How an antibody meets the PDZ domain of mouse GIPC1

What holds the centre of this binding site? It is an exposed glutamine on the target, in a loop where both antibody chains reach it at once. The target is the PDZ domain of GIPC1 from mouse, and the binder is an antibody Fv, with its heavy chain called HC and its light chain LC. Structures and binding changes alike are computed by a structure prediction model, not measured in a laboratory.

Target sequence: EVEVFKSEEALGLTITDNGAGYAFIKRIKEGSVIDHIQLISVGDMIEAINGQSLLGCRHYEVARLLKELPRGRTFTLKLTE

Starting antibody, the first template: VH: EVQLVESGGGLVQPKGSLKLSCAASGFTFSNNGMNWVRQAPGKGLEWVARISNKANNYVTYYADSVKDRFTISRDDSQSMLYLQMNNLKTEDTAMYYCVRYSRPYWGQGTSVTVSS VL: DIQMTQSPASLSASVGETVTITCRASGNANYYVAWFQQKQGKSPQLLVYNAKNLADGVPSRFSGSGSGTQYSLKINSLQPEDFGSYYCQHPNVGTTTFGGGTKLEIK

Computed backbone of the complex, before any changes:
């Protein structure tokens, strides 16, 4: 698990899926909130946000959940390489 | 198991050239930005160059001290990182580390000595 | 690019003591500060990311703090295995800046 402080409205993640399992990170924008953490990588699967399982979620659902997270607060990501 | 193994270091005269290599294994190389970081004897760490991953189109960045003399490159099909060093100076003498950006991992380094 | 000024350059302390190492950034680093430990003859290892979060496997006697332009690494109850050099690091966009390092000697 990685703690993320949402200091910006955009986190810098591009995510996708293959229609099964978990969505995964396709690109991380250099200089973004996520890029600066240095513990999150392209290809990581996003298993949960704040403990809520994302199994079976499409990437656009995961993107919506991330966009809805309040700015100025910390959230957690559970990642699998 | 992640491994980064540097090679190609040695003794070279000023104004000479040297090419360093780094063989990567144990992770998906094309997903990761890669760096060279150097450490002169008895001194601190100095970042040298970065090449971004495939998704960010392999953009390169250089420290001012090496710009126009060093070229970072990569071969994702062979999981290799390279540093071409031209017009070497005595102040380039250092241990050179291959470093993965995300989930940082450092190789053991290869030594470069630039001396008359 | 943001530059990192690290202090002290060297320090000696006894086992069991608490020490603090600081880094000053030339501009707001916005918590994007990592700390690395380099033991004699070894490659650096990540200790702290995002100013205050411990990397996996790092003992709880290490802690990071700070904001804006001032950041610190604190080591409580020093152990013999803690000697070596410590570096702060800030990842600019594309580039990276390290502090000058602190050599910690255990008496």
């Amino acid at each position: 698990e990685v703690e993320v402080f949402k200091s910006e409205e955009a986190l810098g993640l591009t995510i996708t899926d293959n229609g099964a399992g978990y969505a995964f990170i396709k690109r991380i924008k250099e200089g973004s909130v996520i890029d600066h953490i240095q513990l999150i990588s392209v290809g990581d699967m996003i298993e949960a946000i704040n403990g809520q399982s994302l199994l079976g979620c499409r990437h656009y659902e995961v993107a919506r959940l991330l966009k809805e997270l309040p700015r100025g607060r910390t959230f957690t990501l559970k990642l699998t390489e | 198991e992640v491994q980064l193994v540097e090679s190609g270091g040695g003794l070279v005269q000023p104004k000479g050239s040297l090419k360093l290599s780094c063989a990567a294994s144990g992770f998906t190389f094309s997903n990761n930005g890669m760096n060279w970081v150097r450490q002169a004897p008895g001194k601190g760490l100095e970042w040298v160059a970065r090449i971004s991953n495939k998704a960010n189109n392999y953009v390169t960045y250089y420290a001012d001290s090496v710009k126009d003399r060093f070229t970072i490159s990569r071969d994702d099909s062979q999981s290799m990182l390279y540093l071409q060093m031209n017009n070497l100076k005595t102040e380039d003498t250092a241990m050179y580390y291959c470093v993965r950006y995300s989930r940082p991992y450092w190789g053991q380094g290869t030594s470069v000595t630039v001396s008359s | 690019d943001i530059q990192m000024t690290q202090s002290p350059a060297s320090l000696s302390a006894s086992v069991g003591e608490t020490v603090t190492i600081t880094c000053r950034a030339s501009g707001n680093a916005n918590y994007y500060v990592a700390w690395f430990q380099q033991k004699q003859g070894k490659s650096p290892q990540l200790l702290v990311y995002n100013a205050k979060n411990l990397a996996d496997g790092v003992p709880s006697r290490f802690s990071g703090s700070g904001s804006g332009t001032q950041y610190s690494l604190k080591i409580n109850s020093l152990q013999p295995e803690d000697f070596g050099s410590y570096y702060c690091q800030h990842p600019n966009v594309g580039t990276t800046t390290f502090g000058g390092g602190t050599k910690l000697e255990i008496k």

What surrounds that glutamine? It is Q38 of the target, counting sequentially along each chain as shown. In the starting model, HC Y101 and R103 and LC Q89 and P91 all contact it. To one side lie the target's acidic E30 and D35 and its basic R27, facing HC. H36 sits under LC, and D44 and E81 hold HC R103 by charge. Each mutant below is compared with the template of the moment, and a substitution is carried forward only if the mutant becomes the new template.

Do HC P104→N and LC P91→Y together weaken binding?
Prediction: Yes, by a large margin, so the template stays. Both residues sit in CDR3 loops. In the template, LC P91 makes a backbone H-bond to target H36 and packs against H36 and Q38, while HC P104 only grazes Q38 and L39. In the mutant, neither new side chain can be placed with confidence. Tyrosine is far bulkier than proline and may not fit here, though the pair cannot be separated.

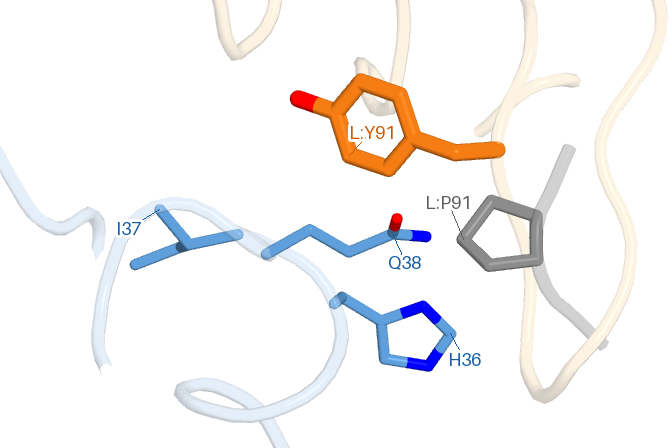
Close-up of LC P91→Y with target H36, I37 and Q38; the old side chain is gray, the new one orange and the target blue. These views use one predicted model apiece and draw its polar contacts as dashes; the discussion ignores those that don't recur across predictions.

I only have budget for variants that improve binding. Does the mutant with HC G33→N, HC Y101→F and LC Y32→R qualify?
Prediction: It doesn't; binding goes down, and the template is kept. LC R32, in CDR-L1, gains a salt bridge with target E8 and an H-bond to H36 while still packing there. HC N33 makes only a light contact with D35. HC Y101 had an H-bond to the backbone of D35 and packed on D35 and Q38; F101 merely grazes Q38. Phenylalanine lacks the hydroxyl, which probably costs that H-bond. LC P91 also loses its H-bond to H36.

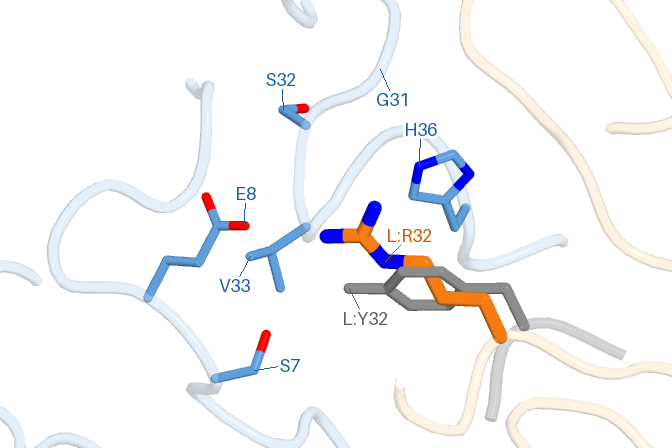
Close-up of LC Y32→R with target S7, E8, G31, S32, V33 and H36.

Estimate whether HC S52→A, HC Y101→M and LC Y32→N improve, impair or maintain binding.
Prediction: Likely impair, and severely; the template is unchanged. HC S52 touches target E30 only lightly, but HC Y101 holds D35 and Q38, and LC Y32 packs on H36. None of the three replacements settles into a reliable position. Two aromatic side chains disappear at once, which may explain the loss, but the mutant does not show which substitution matters most.

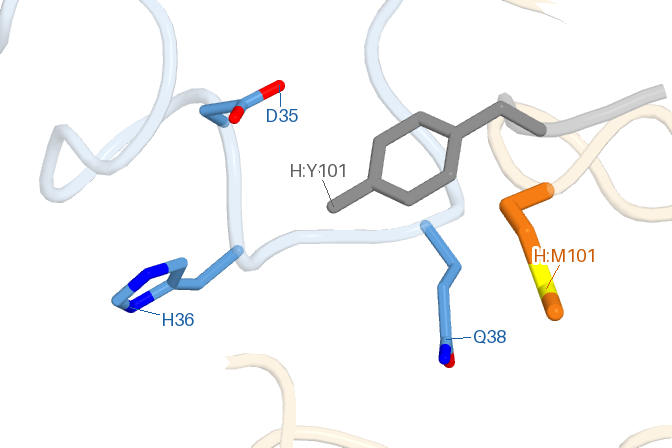
Close-up of HC Y101→M with target D35, H36 and Q38.

Is this binder improved by HC G33→K, LC A55→R and LC D56→M?
Prediction: It appears so, and the mutant becomes the new template. HC G33, in CDR-H1, has no steady contact with the target; K33 forms salt bridges with E30 and D35. A positive side chain between two acids is a plausible source of the gain. There is a trade, since HC R50 gives up its salt bridge with E30. LC R55 and M56, in CDR-L2, make no steady contact, so their share is unknown.

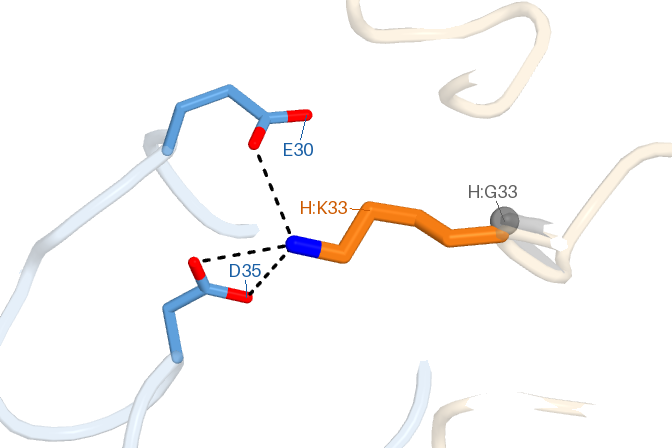
Close-up of HC G33→K with target E30 and D35.

Is the mutant with LC Y32→Q, LC A34→Q and LC P91→T a weaker or stronger partner for the target?
Prediction: Weaker, it appears, and by a wide margin; the template holds. LC Q32 still packs on target H36 and adds an H-bond to it, and Q34 now packs on Q38. At LC 91, however, T91 brushes H36 and Q38 without the backbone H-bond that P91 made to H36. HC Y101 and LC Q89 also lose contacts with Q38. The new polar contacts apparently do not make up for these losses, though no single substitution can be blamed.

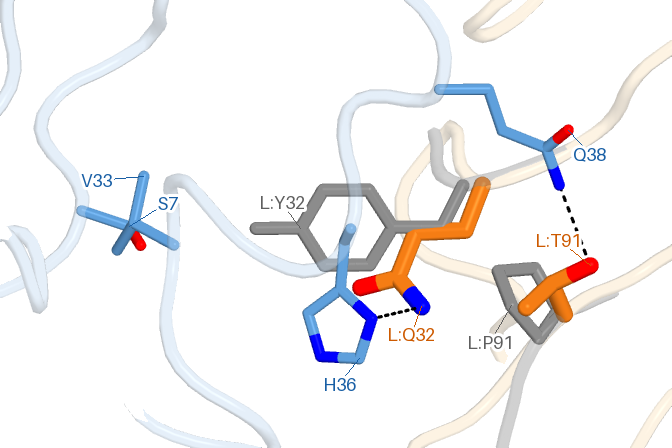
Close-up of LC Y32→Q and P91→T with target S7, V33, H36 and Q38.

Is binding to the target enhanced by the mutant with LC N53→Y and LC P91→N?
Prediction: Yes, enhanced, and both substitutions enter the template. LC N53, in CDR-L2, barely reaches target E3. Y53 packs on E3, F5 and T74 and H-bonds to T74, as suits a side chain both aromatic and polar. LC N91 keeps the backbone H-bond to H36 and adds a side-chain H-bond to Q38, although LC Q89 loses its own. Nearby, LC R55 now packs on L39 and M56 on E1. The two substitutions share the credit.

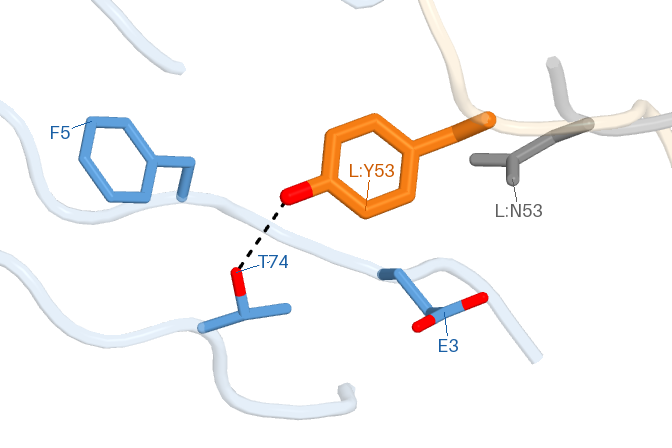
Close-up of LC N53→Y with target E3, F5 and T74.

Do HC N56→K and LC R55→S weaken binding?
Prediction: Yes, they do, and heavily, so neither is kept. HC N56, in CDR-H2, H-bonds to target R27, E30 and the backbone of I28. K56 has only light contacts with I28, K29 and E30. A positive side chain is probably unwelcome beside R27 and K29. On the other chain, LC S55 loses most of R55's packing on L39, so that change may contribute too.

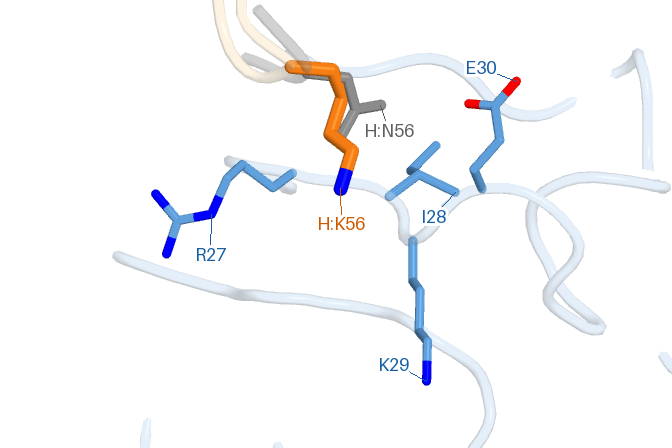
Close-up of HC N56→K with target R27, I28, K29 and E30.

I only have budget for variants that improve binding. Does the mutant with HC N56→T and LC A34→T qualify?
Prediction: It qualifies; binding goes up, and this mutant is the new template. The contacts do not fully explain why. HC T56 gives up all of N56's H-bonds and simply packs on target R27 and E30. Meanwhile HC K33 adds packing on E30, and LC Q89 regains its H-bond to Q38. LC T34, in CDR-L1, only grazes Q38. The gain belongs to the pair.

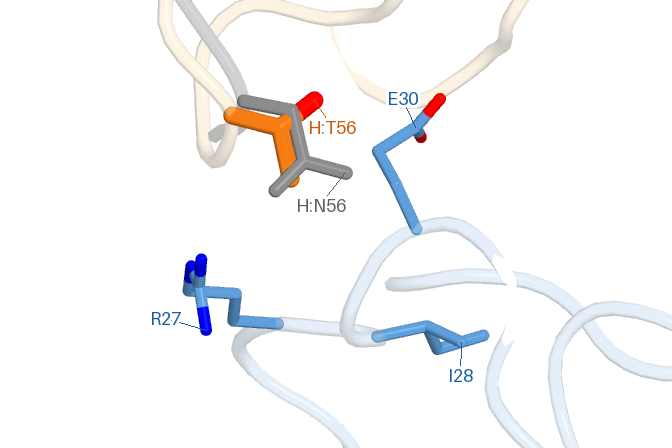
Close-up of HC N56→T with target R27, I28 and E30.

Estimate whether HC T56→V, HC R103→K and LC N92→S improve, impair or maintain binding.
Prediction: Likely impair, so the template stands. HC V56 packs on target R27 and E30 just as T56 does, and LC S92 grazes H36 just as N92 does. HC K103, in CDR-H3, keeps the salt bridges with D44 and E81 and the backbone pairing with Q38. It swaps the H-bond to the backbone of L39 for one to S41. Lysine keeps the charge but has fewer H-bonding groups than arginine, a possible reason for the drop.

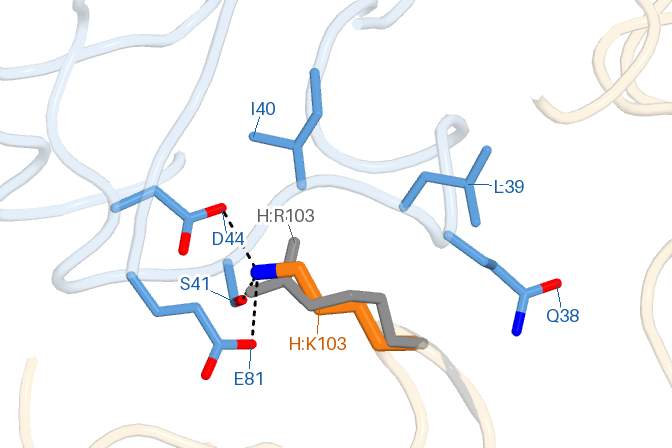
Close-up of HC R103→K with target Q38, L39, I40, S41, D44 and E81.

Is this binder improved by HC K33→S, LC Y53→N and LC M56→D?
Prediction: It appears not; binding worsens, and the template remains. HC S33 only brushes target E30, where K33 had salt bridges with E30 and D35. HC R50 steps in with salt bridges to both acids. LC N53 barely meets E3, losing Y53's contacts with F5 and T74, while LC D56 H-bonds to the backbone of E1. The smaller side chains at HC 33 and LC 53 probably reach too little of the target, but their effects are not separated.

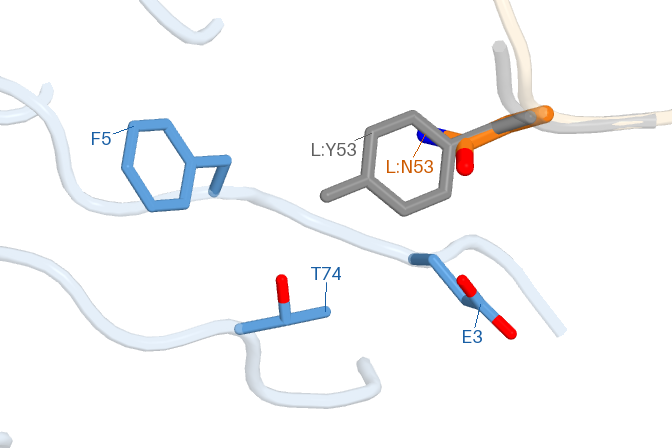
Close-up of LC Y53→N with target E3, F5 and T74.

Is the mutant with LC Y53→N and LC R55→A a weaker or stronger partner for the target?
Prediction: Weaker, it appears; the template is retained. Both residues lie in CDR-L2, and both lose their steady contacts: Y53 with target E3, F5 and T74, R55 with L39. Their neighbour LC Y49 also lets go of V2, I37 and the backbone of E3. New contacts to Q38 from HC P104 and LC T34 do not offset this. Two large side chains shrinking together likely leaves this edge poorly covered.

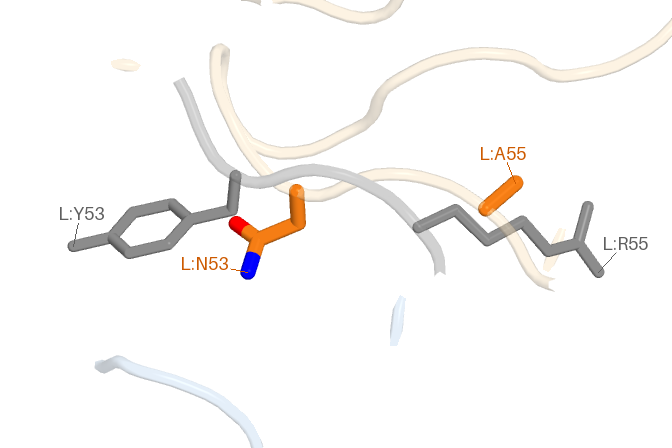
Close-up of LC Y53→N and R55→A, with the old binder laid onto the new pose; no target residue is close enough to be drawn.

Is binding to the target enhanced by the mutant with LC Y32→R and LC V93→L?
Prediction: No, essentially unaltered, and the template is not replaced. LC R32 packs on target H36 as Y32 does. In CDR-L3, L93 grazes H36 instead of packing on G31, and N91 loses its backbone H-bond to H36. Those losses would suggest some harm, yet none is predicted. Arginine's long side chain may cover H36 about as well as tyrosine does.

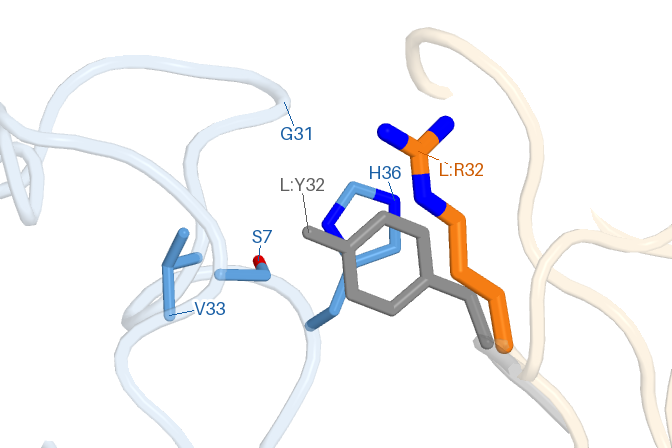
Close-up of LC Y32→R with target S7, G31, V33 and H36.

Do HC N53→H, HC S102→N and LC G94→S weaken binding?
Prediction: Yes, they do, by a large margin, and the template stays. At the substituted positions the contacts hardly change. HC H53 grazes target V42 as before, N102 still H-bonds to the backbone of I40 and packs on S41, and LC S94 has no steady contact, like G94. Elsewhere, HC K33 loses its packing and salt bridge with E30, and HC A55 loses R27. The contacts do not show why these substitutions would cause that.

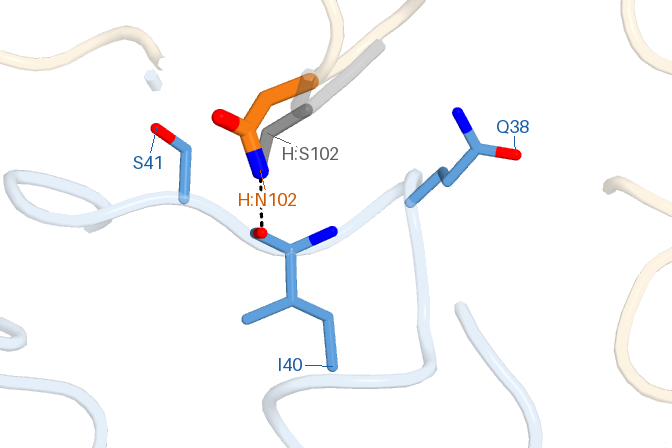
Close-up of HC S102→N with target Q38, I40 and S41.

I only have budget for variants that improve binding. Does the mutant with LC Y53→N, LC N91→P and LC V93→T qualify?
Prediction: It doesn't; binding goes down, and the template is unchanged. LC N53 H-bonds to target E3 but loses Y53's contacts with F5 and T74. P91 keeps the backbone H-bond to H36 and packs on H36 and Q38, but lacks the side-chain H-bond to Q38. T93 still packs on G31. The lost aromatic surface at LC 53 is a likely contributor, though not an isolated one.

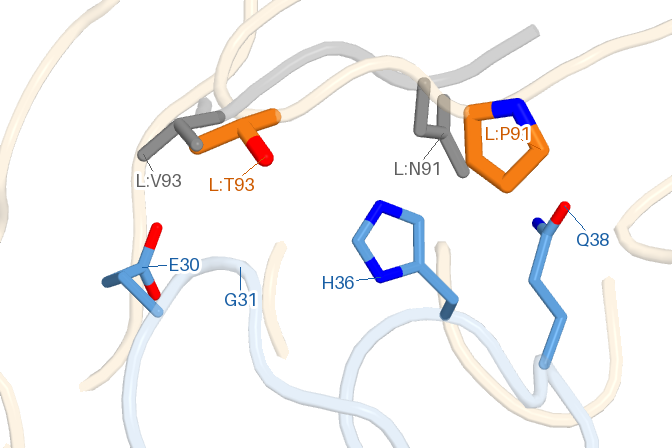
Close-up of LC N91→P and V93→T with target E30, G31, H36 and Q38.

Estimate whether HC A55→G and HC Y101→D improve, impair or maintain binding.
Prediction: Likely impair, so neither is carried forward. HC D101 keeps the backbone H-bond to target Q38 but loses both the packing there and the H-bond to the backbone of D35. A negative side chain near D35 is a poor match in charge. HC G55 only grazes R27, and HC K33 loses its contacts with E30. A new salt bridge between HC R100 and E81 does not rescue the mutant.

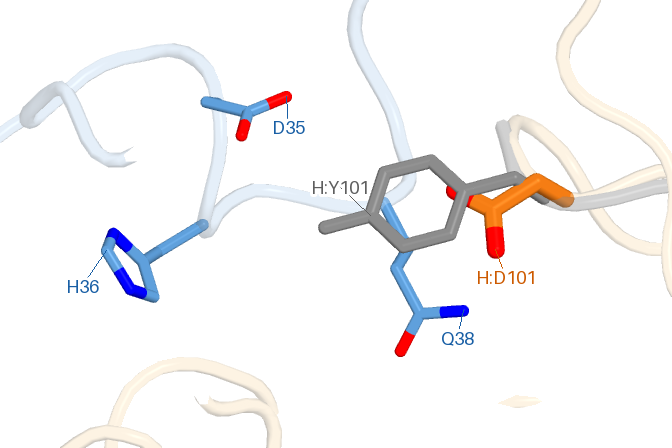
Close-up of HC Y101→D with target D35, H36 and Q38.

Is this binder improved by HC Y101→W and HC S102→Q?
Prediction: It appears not; binding worsens greatly, and the template stands. HC W101 keeps the backbone H-bond to target Q38 and packs on it, but loses the H-bond to the backbone of D35. Q102 packs on I40 and S41 without S102's H-bond to the backbone of I40. Tryptophan is aromatic but larger and has no hydroxyl, so it may not replace tyrosine here. Either substitution could carry the loss.

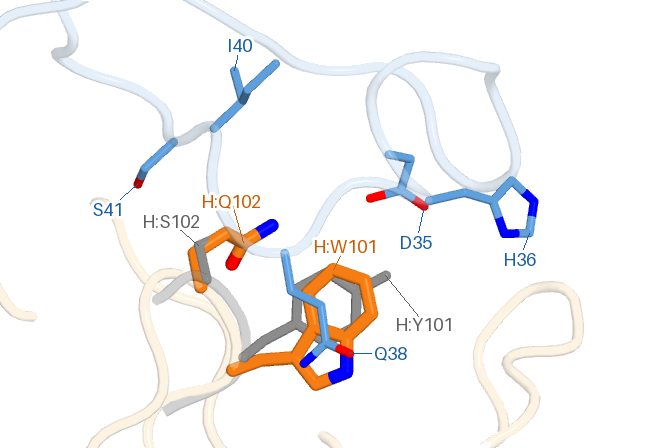
Close-up of HC Y101→W and S102→Q with target D35, H36, Q38, I40 and S41.

Which design stands at the end? The best is the mutant that introduced HC N56→T and LC A34→T. It also carries HC G33→K and LC N53→Y, A55→R, D56→M and P91→N, and its predicted binding is far better than the starting antibody's.

Final antibody: VH: EVQLVESGGGLVQPKGSLKLSCAASGFTFSNNKMNWVRQAPGKGLEWVARISNKATNYVTYYADSVKDRFTISRDDSQSMLYLQMNNLKTEDTAMYYCVRYSRPYWGQGTSVTVSS VL: DIQMTQSPASLSASVGETVTITCRASGNANYYVTWFQQKQGKSPQLLVYNAKYLRMGVPSRFSGSGSGTQYSLKINSLQPEDFGSYYCQHNNVGTTTFGGGTKLEIK

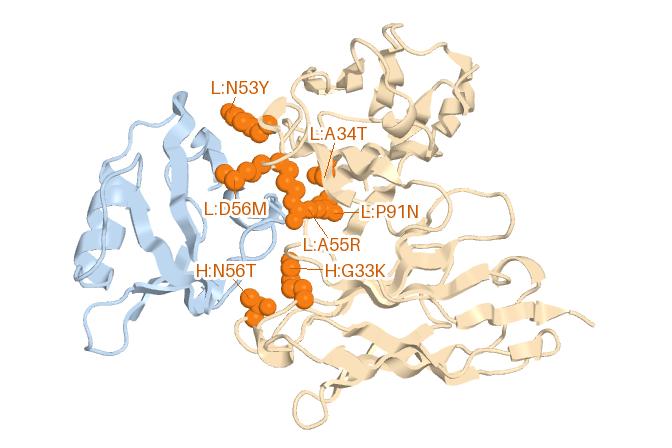
The whole final complex, with the target pale blue, the binder pale orange and the side chains that differ from the start shown as orange spheres.

What, then, does this target want from a binder? The predictions favor a positive side chain at HC 33, where lysine meets E30 and D35. At HC 56, beside R27, they favor a small neutral residue and disfavor lysine. HC 101 is best left as tyrosine: phenylalanine, methionine, aspartate and tryptophan all appear in losing mutants, and none keeps the H-bond to the backbone of D35. HC S102 and R103 also look worth keeping, on thinner evidence.

And on the light chain? Tyrosine at LC 53 is favored for covering E3, F5 and T74; asparagine there loses in every mutant that carries it. R55 beside it seems to help by packing on L39. At LC 91, asparagine or proline keeps the backbone H-bond to H36, while tyrosine and threonine appear in heavy losses. LC 32 needs to cover H36, where tyrosine serves and arginine may be tolerated. What should be avoided is shrinking the large contact residues or placing charge against like charge. Every mutant combined substitutions, so these are leanings, not isolated effects.